Target, a DUF1330 domain-containing protein from Gammaproteobacteria: MDVLNQLYPSDSQMDRLKNSPNSGEIHLLNLFKFREQAEYADGRESTLTGREAYDLYGQPMANILKKYGAEVVFYSEITGLILGQVDDLWDSFVIVKYPSRKALLEMTSSEEFKALSIHREAGLAGQLNIETKAP

Starting nanobody (VHH): EVQLVESGGGLVQPGGSLTLSCAASGFTLSSAYMAWYRQAPGKKRELVAYIASNGRVEYMKSVKGRFTISRDNAKNSVYLQMNSLRAEDTAVYYCAAIDFKTADLYWGQGTLVTVSS

Predicted starting complex, target first:
């Protein structure tokens, strides 16, 4: 199974969100792979690890999410496989609950999210963001 | 109500220095992420420097070694010391704060820095 971690939705993934924004409640599973060292798009030299740079974005995110009716449900570091095989295991994950896809779109368009996005980009090698729905 | 008020901008010759100040009222800076941004005419706003709540600082590459960000919690203020100024540093400089407790983003009104040869 081929895995491609990315930083942003493709055009077709974004179109799916925009075309069906009133989804009802969704849970997003985010699987993170961090860079060894932070790499900033503006070329700044950084002494931060990828995880440390990501944390500048991640620390306020619990409170940003609340402004859009969302919340972190669970987060943890990934320490190994009990069962199964993958070529390159992710470093950590978070499950975030949103009241709808619309709330996700509004949060990611916010000025507070955008102000911290440079740190997210500097810290992540890439991620999967998987939409799920509670039964 | 929260306010951020910048001061210290002005006209300066290349090679000169300025100190920008940002005084906060309505919240306490010690727990905030504080940053200086700048926006030149026709360009996107860019992050110049930040100081995190734990005191960690970083700078955009073109200003590292020339600019210094610092925080004075007793005066509830953040500063940007700008040395060895260049024409490309000409911009409106904005102080920004993110209060991690509320996740609110605050912007100052901006202060103009003009570096003219």
């Amino acid at each position: 199974m081929d895995v491609l971690n990315q930083l942003y939705p493709s055009d077709s993934q974004m179109d799916r969100l925009k075309n069906s924004p009133n989804s009802g409640e969704i849970h997003l599973l985010n699987l993170f792979k961090f860079r060894e060292q932070a790499e900033y798009a503006d070329g700044r030299e950084s002494t931060l690890t990828g995880r440390e740079a990501y944390d500048l974005y991640g620390q306020p995110m619990a409170n940003i999410l609340k402004k859009y009716g969302a919340e972190v449900v669970f987060y943890s570091e990934i320490t190994g496989l009990i069962l199964g095989q993958v070529d390159d295991l992710w470093d950590s994950f978070v499950i975030v609950k949103y009241p709808s896809r619309k709330a996700l779109l509004e949060m990611t368009s916010s000025e507070e999210f955008k102000a911290l996005s440079i740190h997210r980009e500097a810290g992540l090698a890439g991620q999967l963001n998987i939409e799920t729905k509670a039964p | 109500e929260v306010q951020l008020v910048e001061s210290g901008g002005g006209l300066v010759q290349p090679g000169g220095s300025l100190t920008l100040s940002c005084a906060a009222s309505g919240f306490t800076l010690s727990s905030a992420y504080m940053a200086w941004y700048r926006q030149a005419p026709g360009k996107k706003r860019e992050l110049v420097a930040y100081i995190a709540s734990n005191g960690r600082v970083e700078y955009m590459k073109s200003v590292k070694g020339r600019f210094t960000i610092s925080r004075d919690n007793a005066k509830n203020s953040v500063y940007l010391q700008m040395n060895s100024l260049r024409a490309e540093d000409t911009a409106v400089y904005y102080c920004a704060a993110i209060d991690f407790k509320t996740a609110d983003l605050y912007w100052g009104q901006g202060t103009l820095v003009t570096v003219s040869s």

The site combined a target loop around Arg44 with helices bearing Leu56, Pro60, Asn63, Lys67, Leu116 and His119. The nanobody's CDR1 and CDR3 lay against the helices, while CDR2 and framework residues reached both helices and loop. Numbering is sequential along each chain and follows no antibody scheme. All structures and binding effects were computed, and none was measured.

## Mutant 1: position 100

Phenylalanine 100 to valine was worth a look, because it severely impaired predicted binding. This CDR3 phenylalanine had rested on target Gln59 and Pro60, with its backbone hydrogen-bonded to Asn63. The mutant could not be placed reliably on the target, so lost packing was only a possible cause. The start remained the running best.

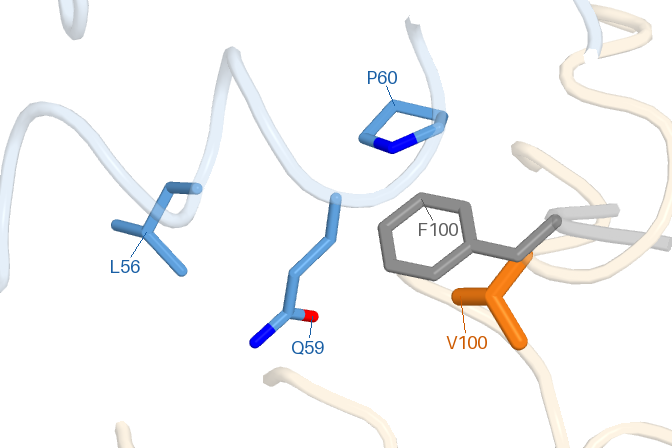
Phenylalanine 100 to valine, laid onto the earlier pose, with the old side chain gray, the new one orange and target Leu56, Gln59 and Pro60 blue. The close-ups each come from a single predicted structure, whose polar contacts are dashed; the text counts only contacts that most of the models share.

## Mutant 2: positions 50, 58 and 105

Tyrosine 50 to histidine, glutamate 58 to glutamine and leucine 105 to tyrosine vs. the running best: far weaker predicted binding. In CDR2, Tyr50 had touched target Leu56 and His119, and Glu58 target Ser46 and Leu48. In CDR3, Leu105 had met target Glu111 and Glu112. No dependable pose emerged, and no single mutation could be blamed.

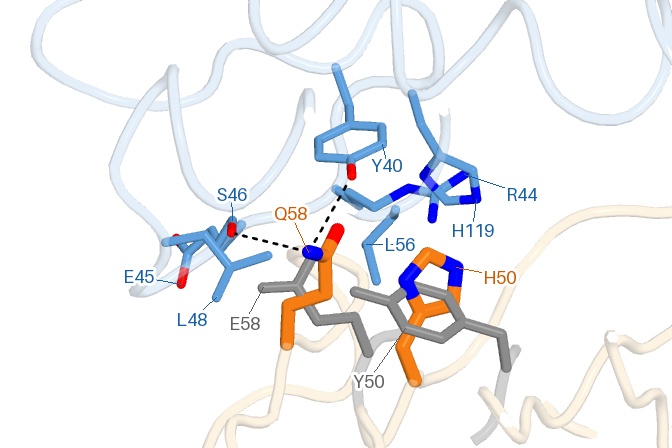
Glutamate 58 to glutamine and tyrosine 50 to histidine, with target Arg44, Ser46, Leu48, Leu56 and His119.

## Mutant 3: position 33

Against the target, tyrosine 33 to phenylalanine made for a much worse predicted binder. The CDR1 tyrosine had lain against target Leu116 and His119 and hydrogen-bonded to the latter. Phenylalanine lacks only the hydroxyl, which suggested that this bond mattered, although the mutant's pose was uncertain.

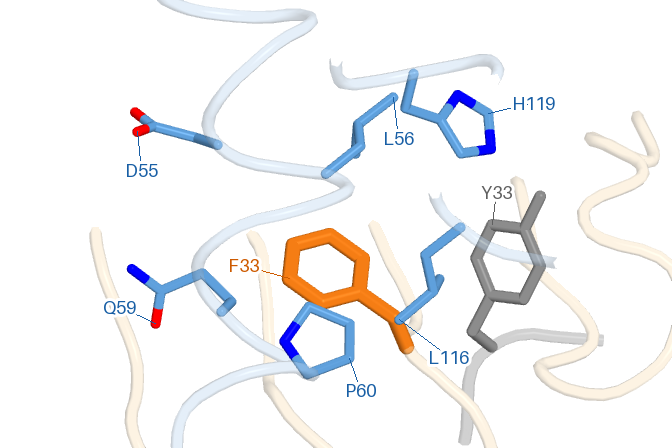
Tyrosine 33 to phenylalanine, with target residues including Leu116 and His119.

## Mutant 4: position 104

Put simply, aspartate 104 to alanine was predicted to make the nanobody stick far less tightly. The CDR3 aspartate had formed a salt bridge with target Lys67. A methyl group cannot pair with that charge, a plausible cause of the loss, though there was no trustworthy pose to inspect.

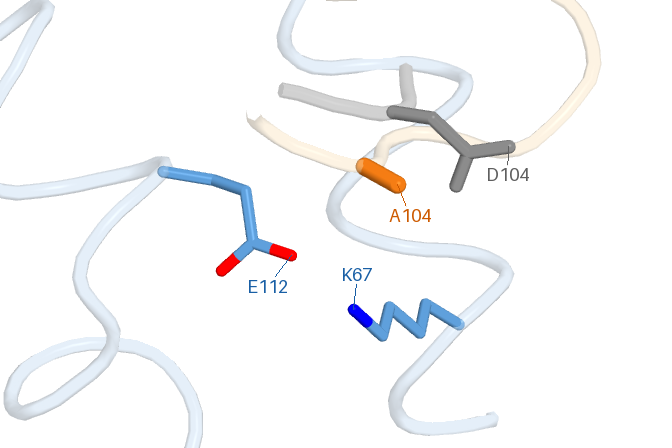
Aspartate 104 to alanine, with target Lys67 and Glu112.

## Mutant 5: position 50

With tyrosine 50 to leucine, computed binding came out much weaker than for the running best. The mutant found no convincing placement. Branched leucine may have been a poor substitute for a flat ring against target Leu56 and His119.

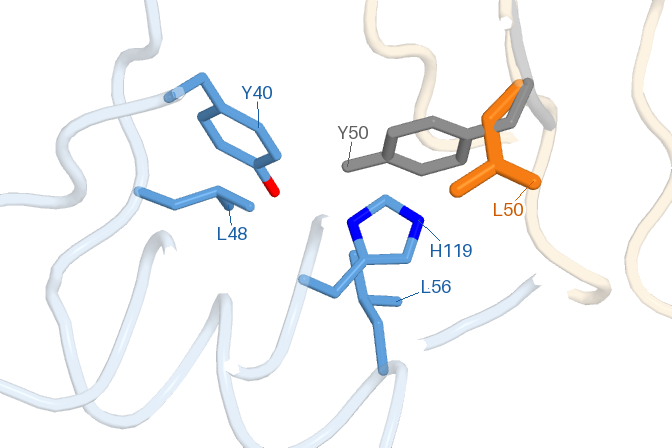
Tyrosine 50 to leucine, laid onto the earlier pose, with target Tyr40, Leu48, Leu56 and His119.

## Mutant 6: position 50

Predicted binding was examined for tyrosine 50 to histidine alone, and the result was parity with the running best. Histidine kept the contacts with target Leu56 and His119, consistent with a need for an aromatic ring. Binder Arg56 gained a salt bridge to target Glu52, while binder Lys64 lost one to target Glu45. The mutation could not by itself explain mutant 2, and it was not kept.

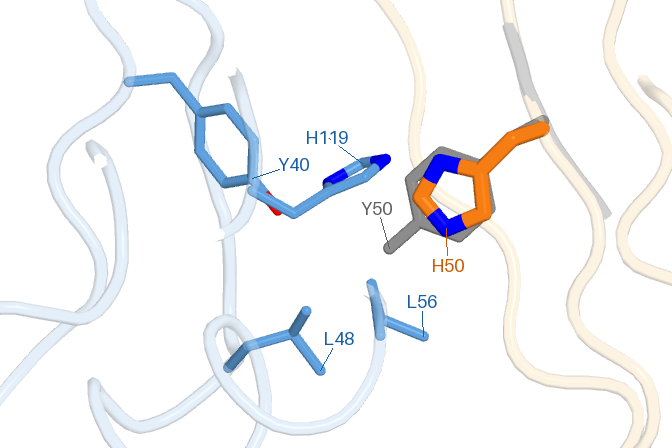
Tyrosine 50 to histidine, with target Tyr40, Leu48, Leu56 and His119.

## Mutant 7: position 56

Arginine 56 to isoleucine deserved a look, because it greatly improved predicted binding. Both CDR2 side chains leaned on target Leu48, and binder Lys61 lost its contact with target Gly43. No new contact explained the gain, but a compact hydrocarbon probably suited the leucine better than a flexible, charged arginine. This mutant became the running best.

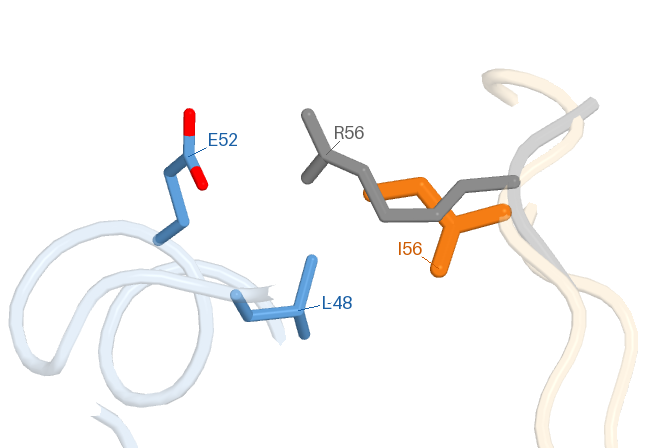
Arginine 56 to isoleucine, with target Leu48 and Glu52.

## Mutant 8: position 100

Phenylalanine 100 to valine vs. the new running best: about equivalent in predicted binding. Valine gave up the packing against target Gln59 and Pro60 but held the backbone bond to Asn63. The contrast with mutant 1 suggested that binder Ile56 let the interface tolerate a smaller residue here. Phenylalanine stayed.

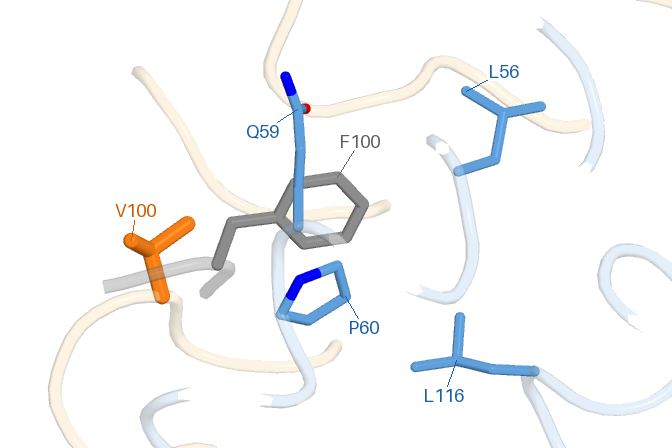
Phenylalanine 100 to valine, with target Leu56, Gln59, Pro60 and Leu116.

## Mutant 9: position 53

Against the target, serine 53 to tryptophan made for a better predicted binder. The small CDR2 serine had made no lasting contact, whereas tryptophan reached target Leu56, Pro60 and Leu116. Its broad ring presumably buried nonpolar helix surface that serine had left uncovered. The mutation was carried forward.

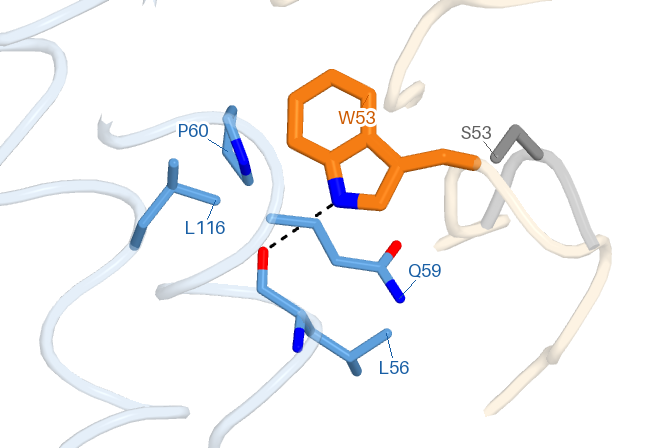
Serine 53 to tryptophan, with target Leu56, Gln59, Pro60 and Leu116.

## Mutant 10: position 100

Put simply, phenylalanine 100 to valine was expected to leave the Trp53 design sticking much as before. Valine touched target Pro60 and kept the backbone bond to Asn63. Binder Trp53 picked up target Gln59, and binder Trp107 met target Glu111, perhaps offsetting the missing ring. The running best was unchanged.

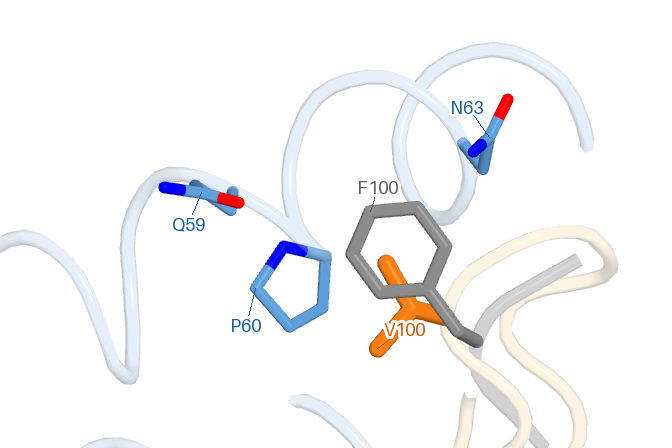
Phenylalanine 100 to valine, with target Gln59, Pro60 and Asn63.

## Mutant 11: positions 57, 58 and 103

With valine 57 to leucine, glutamate 58 to aspartate and alanine 103 to glycine, modelled binding came out stronger than for the running best. In CDR2, neither residue at 57 consistently touched the target, while the shorter acid at 58 traded target Ser46 and Leu48 for a salt bridge with Arg44. In CDR3, glycine lost alanine's packing against target Asn63 and Ile64 but kept the backbone bond to Lys67.

Target Arg44 also left binder Leu47 and bonded to the backbone of binder Tyr59. Binder Trp53 and Ile56 gained contacts with target Gln59 and Leu56, respectively. All three mutations were kept, though their contributions could not be separated.

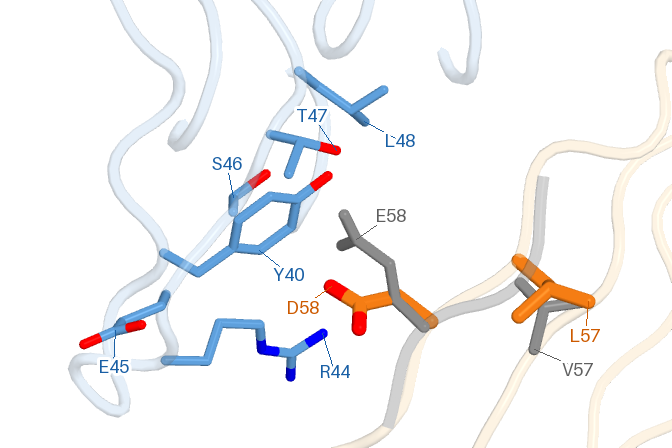
Glutamate 58 to aspartate and valine 57 to leucine, with target Tyr40 and Arg44 through Leu48.

## Mutant 12: position 103

Predicted binding was examined for glycine 103 to lysine, and the result was a large loss relative to the running best. Lysine pressed against target Asn63, Ile64 and Lys66 but lost the backbone bond to Lys67. Farther away, binder Asp58, Tyr59 and Lys61 lost their bonds to target Arg44 and Asp42. A long, positive side chain beside two target lysines may have unsettled the wider interface.

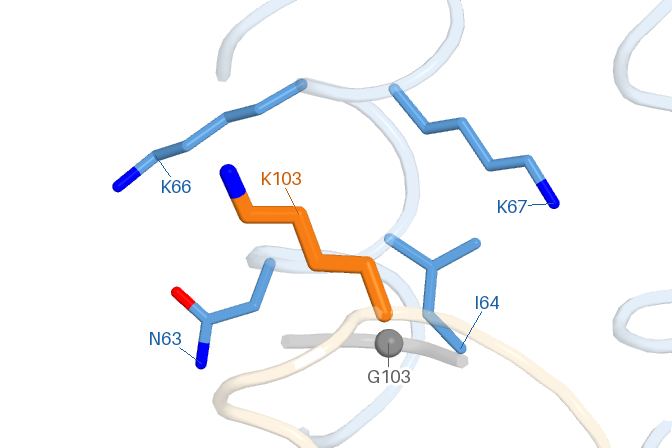
Glycine 103 to lysine, with target Asn63, Ile64, Lys66 and Lys67.

## Mutant 13: position 105

Leucine 105 to asparagine merited a look, because it impaired predicted binding. Leucine had spanned target Glu111 and Glu112, while asparagine touched only Glu112. Glutamates have nonpolar stems beneath their charged tips, and leucine probably covered these better than a polar amide did.

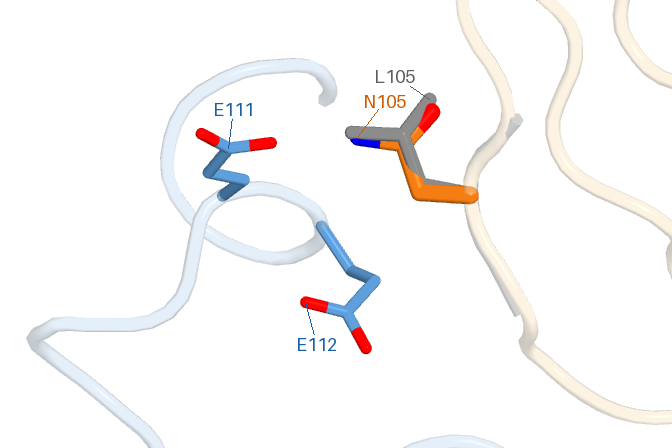
Leucine 105 to asparagine, with target Glu111 and Glu112.

## Mutant 14: positions 33, 58 and 105

Tyrosine 33 to aspartate, aspartate 58 to glutamate and leucine 105 to tyrosine vs. the running best: much weaker computed binding. Binder Asp33 still hydrogen-bonded to target His119 but lost the ring's packing there and on Leu116. Binder Glu58 touched target Arg44 and bonded to Ser46, without the salt bridge, and binder Tyr105 moved to target Ala115. The pose shifted, taking binder Tyr50 and Ile56 off target Leu56. Any of the three mutations could have contributed.

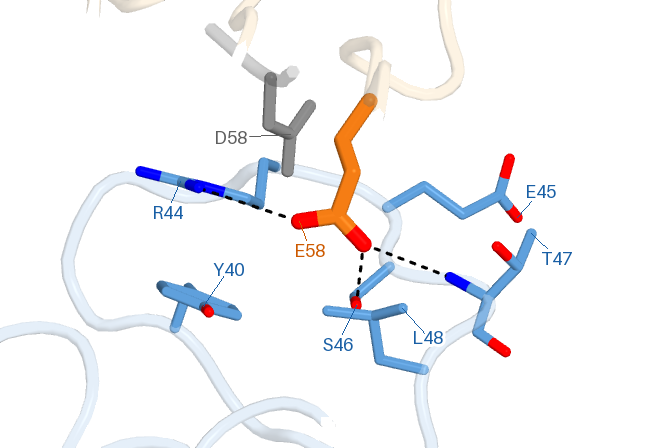
Aspartate 58 to glutamate, with target Tyr40 and Arg44 through Leu48.

## Mutant 15: position 101

Against the target, lysine 101 to leucine made for essentially unchanged predicted binding. Both residues at this CDR3 position bonded to target Asn63 through the backbone, which probably explained why the side chain mattered little. Lysine was retained.

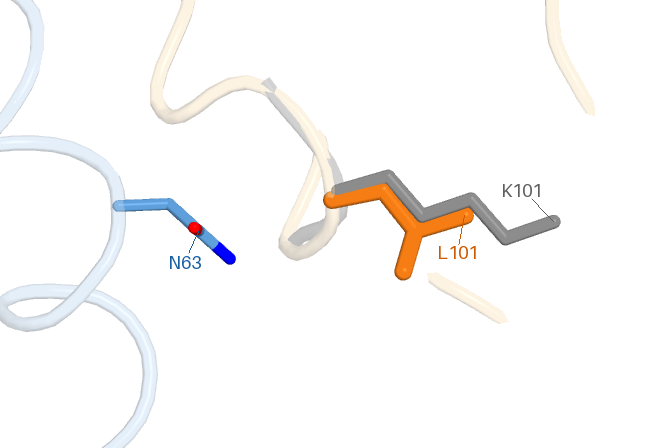
Lysine 101 to leucine, with target Asn63.

## Mutant 16: position 100

Put simply, phenylalanine 100 to leucine was predicted to make the nanobody stick more tightly. Leucine kept the contact with target Pro60 and the backbone bond to Asn63, but no longer touched Gln59. These contacts did not explain the gain, though leucine's size, between valine and phenylalanine, may have fitted better. This mutant became the running best.

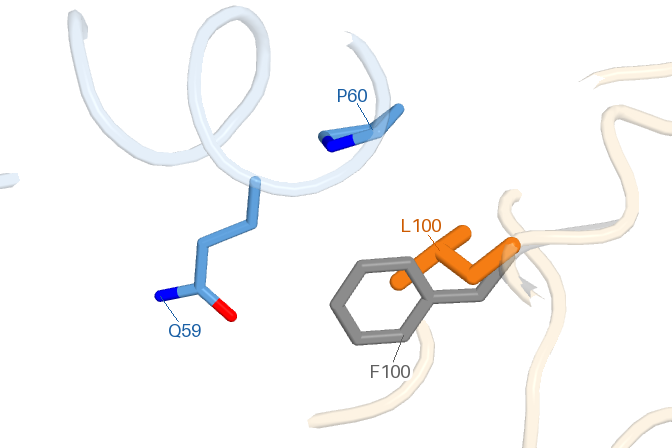
Phenylalanine 100 to leucine, with target Gln59 and Pro60.

## Mutant 17: position 58

With aspartate 58 to isoleucine, predicted binding came out far weaker than for the running best. Isoleucine nestled against target Tyr40, Arg44 and Leu48 but could not form the salt bridge. Target Arg44 switched from binder Tyr59 back to Leu47, and binder Lys61 lost its backbone bond to target Asp42. Added packing apparently could not replace these polar links.

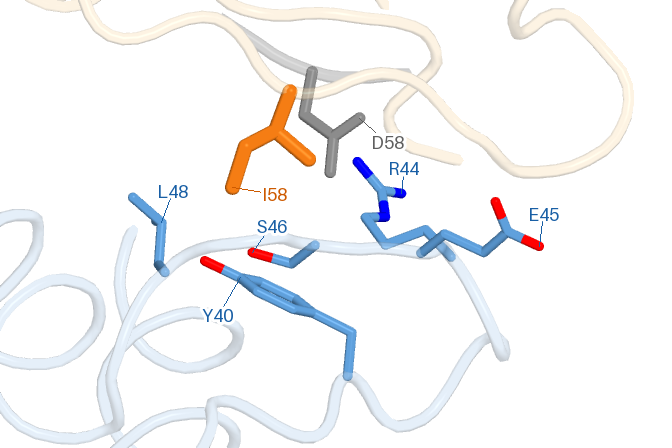
Aspartate 58 to isoleucine, with target Tyr40, Arg44, Glu45, Ser46 and Leu48.

## Overall best and design lessons

Mutant 16 was the overall best, with predicted binding far better than the start's. It differed from the start by carrying Trp53, Ile56, Leu57, Asp58, Leu100 and Gly103.

Its sequence: EVQLVESGGGLVQPGGSLTLSCAASGFTLSSAYMAWYRQAPGKKRELVAYIAWNGILDYMKSVKGRFTISRDNAKNSVYLQMNSLRAEDTAVYYCAAIDLKTGDLYWGQGTLVTVSS

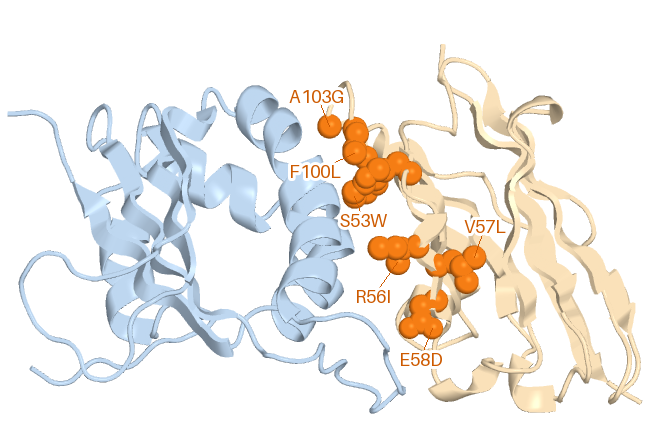
The final complex, with the target pale blue, the nanobody pale orange and side chains that differ from the start as orange spheres.

The predictions favored an aromatic core on the target helices: tyrosine at binder position 33 against target Leu116 and His119, tyrosine or histidine at position 50, and tryptophan at position 53 over target Leu56 and Pro60. Around it they preferred aliphatic side chains, with binder Ile56 on target Leu48, binder Leu100 on target Pro60 and binder Leu105 on target Glu111 and Glu112. They also favored aspartates at binder positions 58 and 104, paired with target Arg44 and Lys67, and a small residue at 103 that preserved the backbone bond to target Lys67.

By the same predictions, the binder changes to avoid were removing the hydroxyl at 33 or the ring at 50, replacing either aspartate with a nonpolar residue, and placing arginine at 56, lysine at 103 or asparagine at 105. Valine at 100 was tolerated only once the rest of the interface had been improved.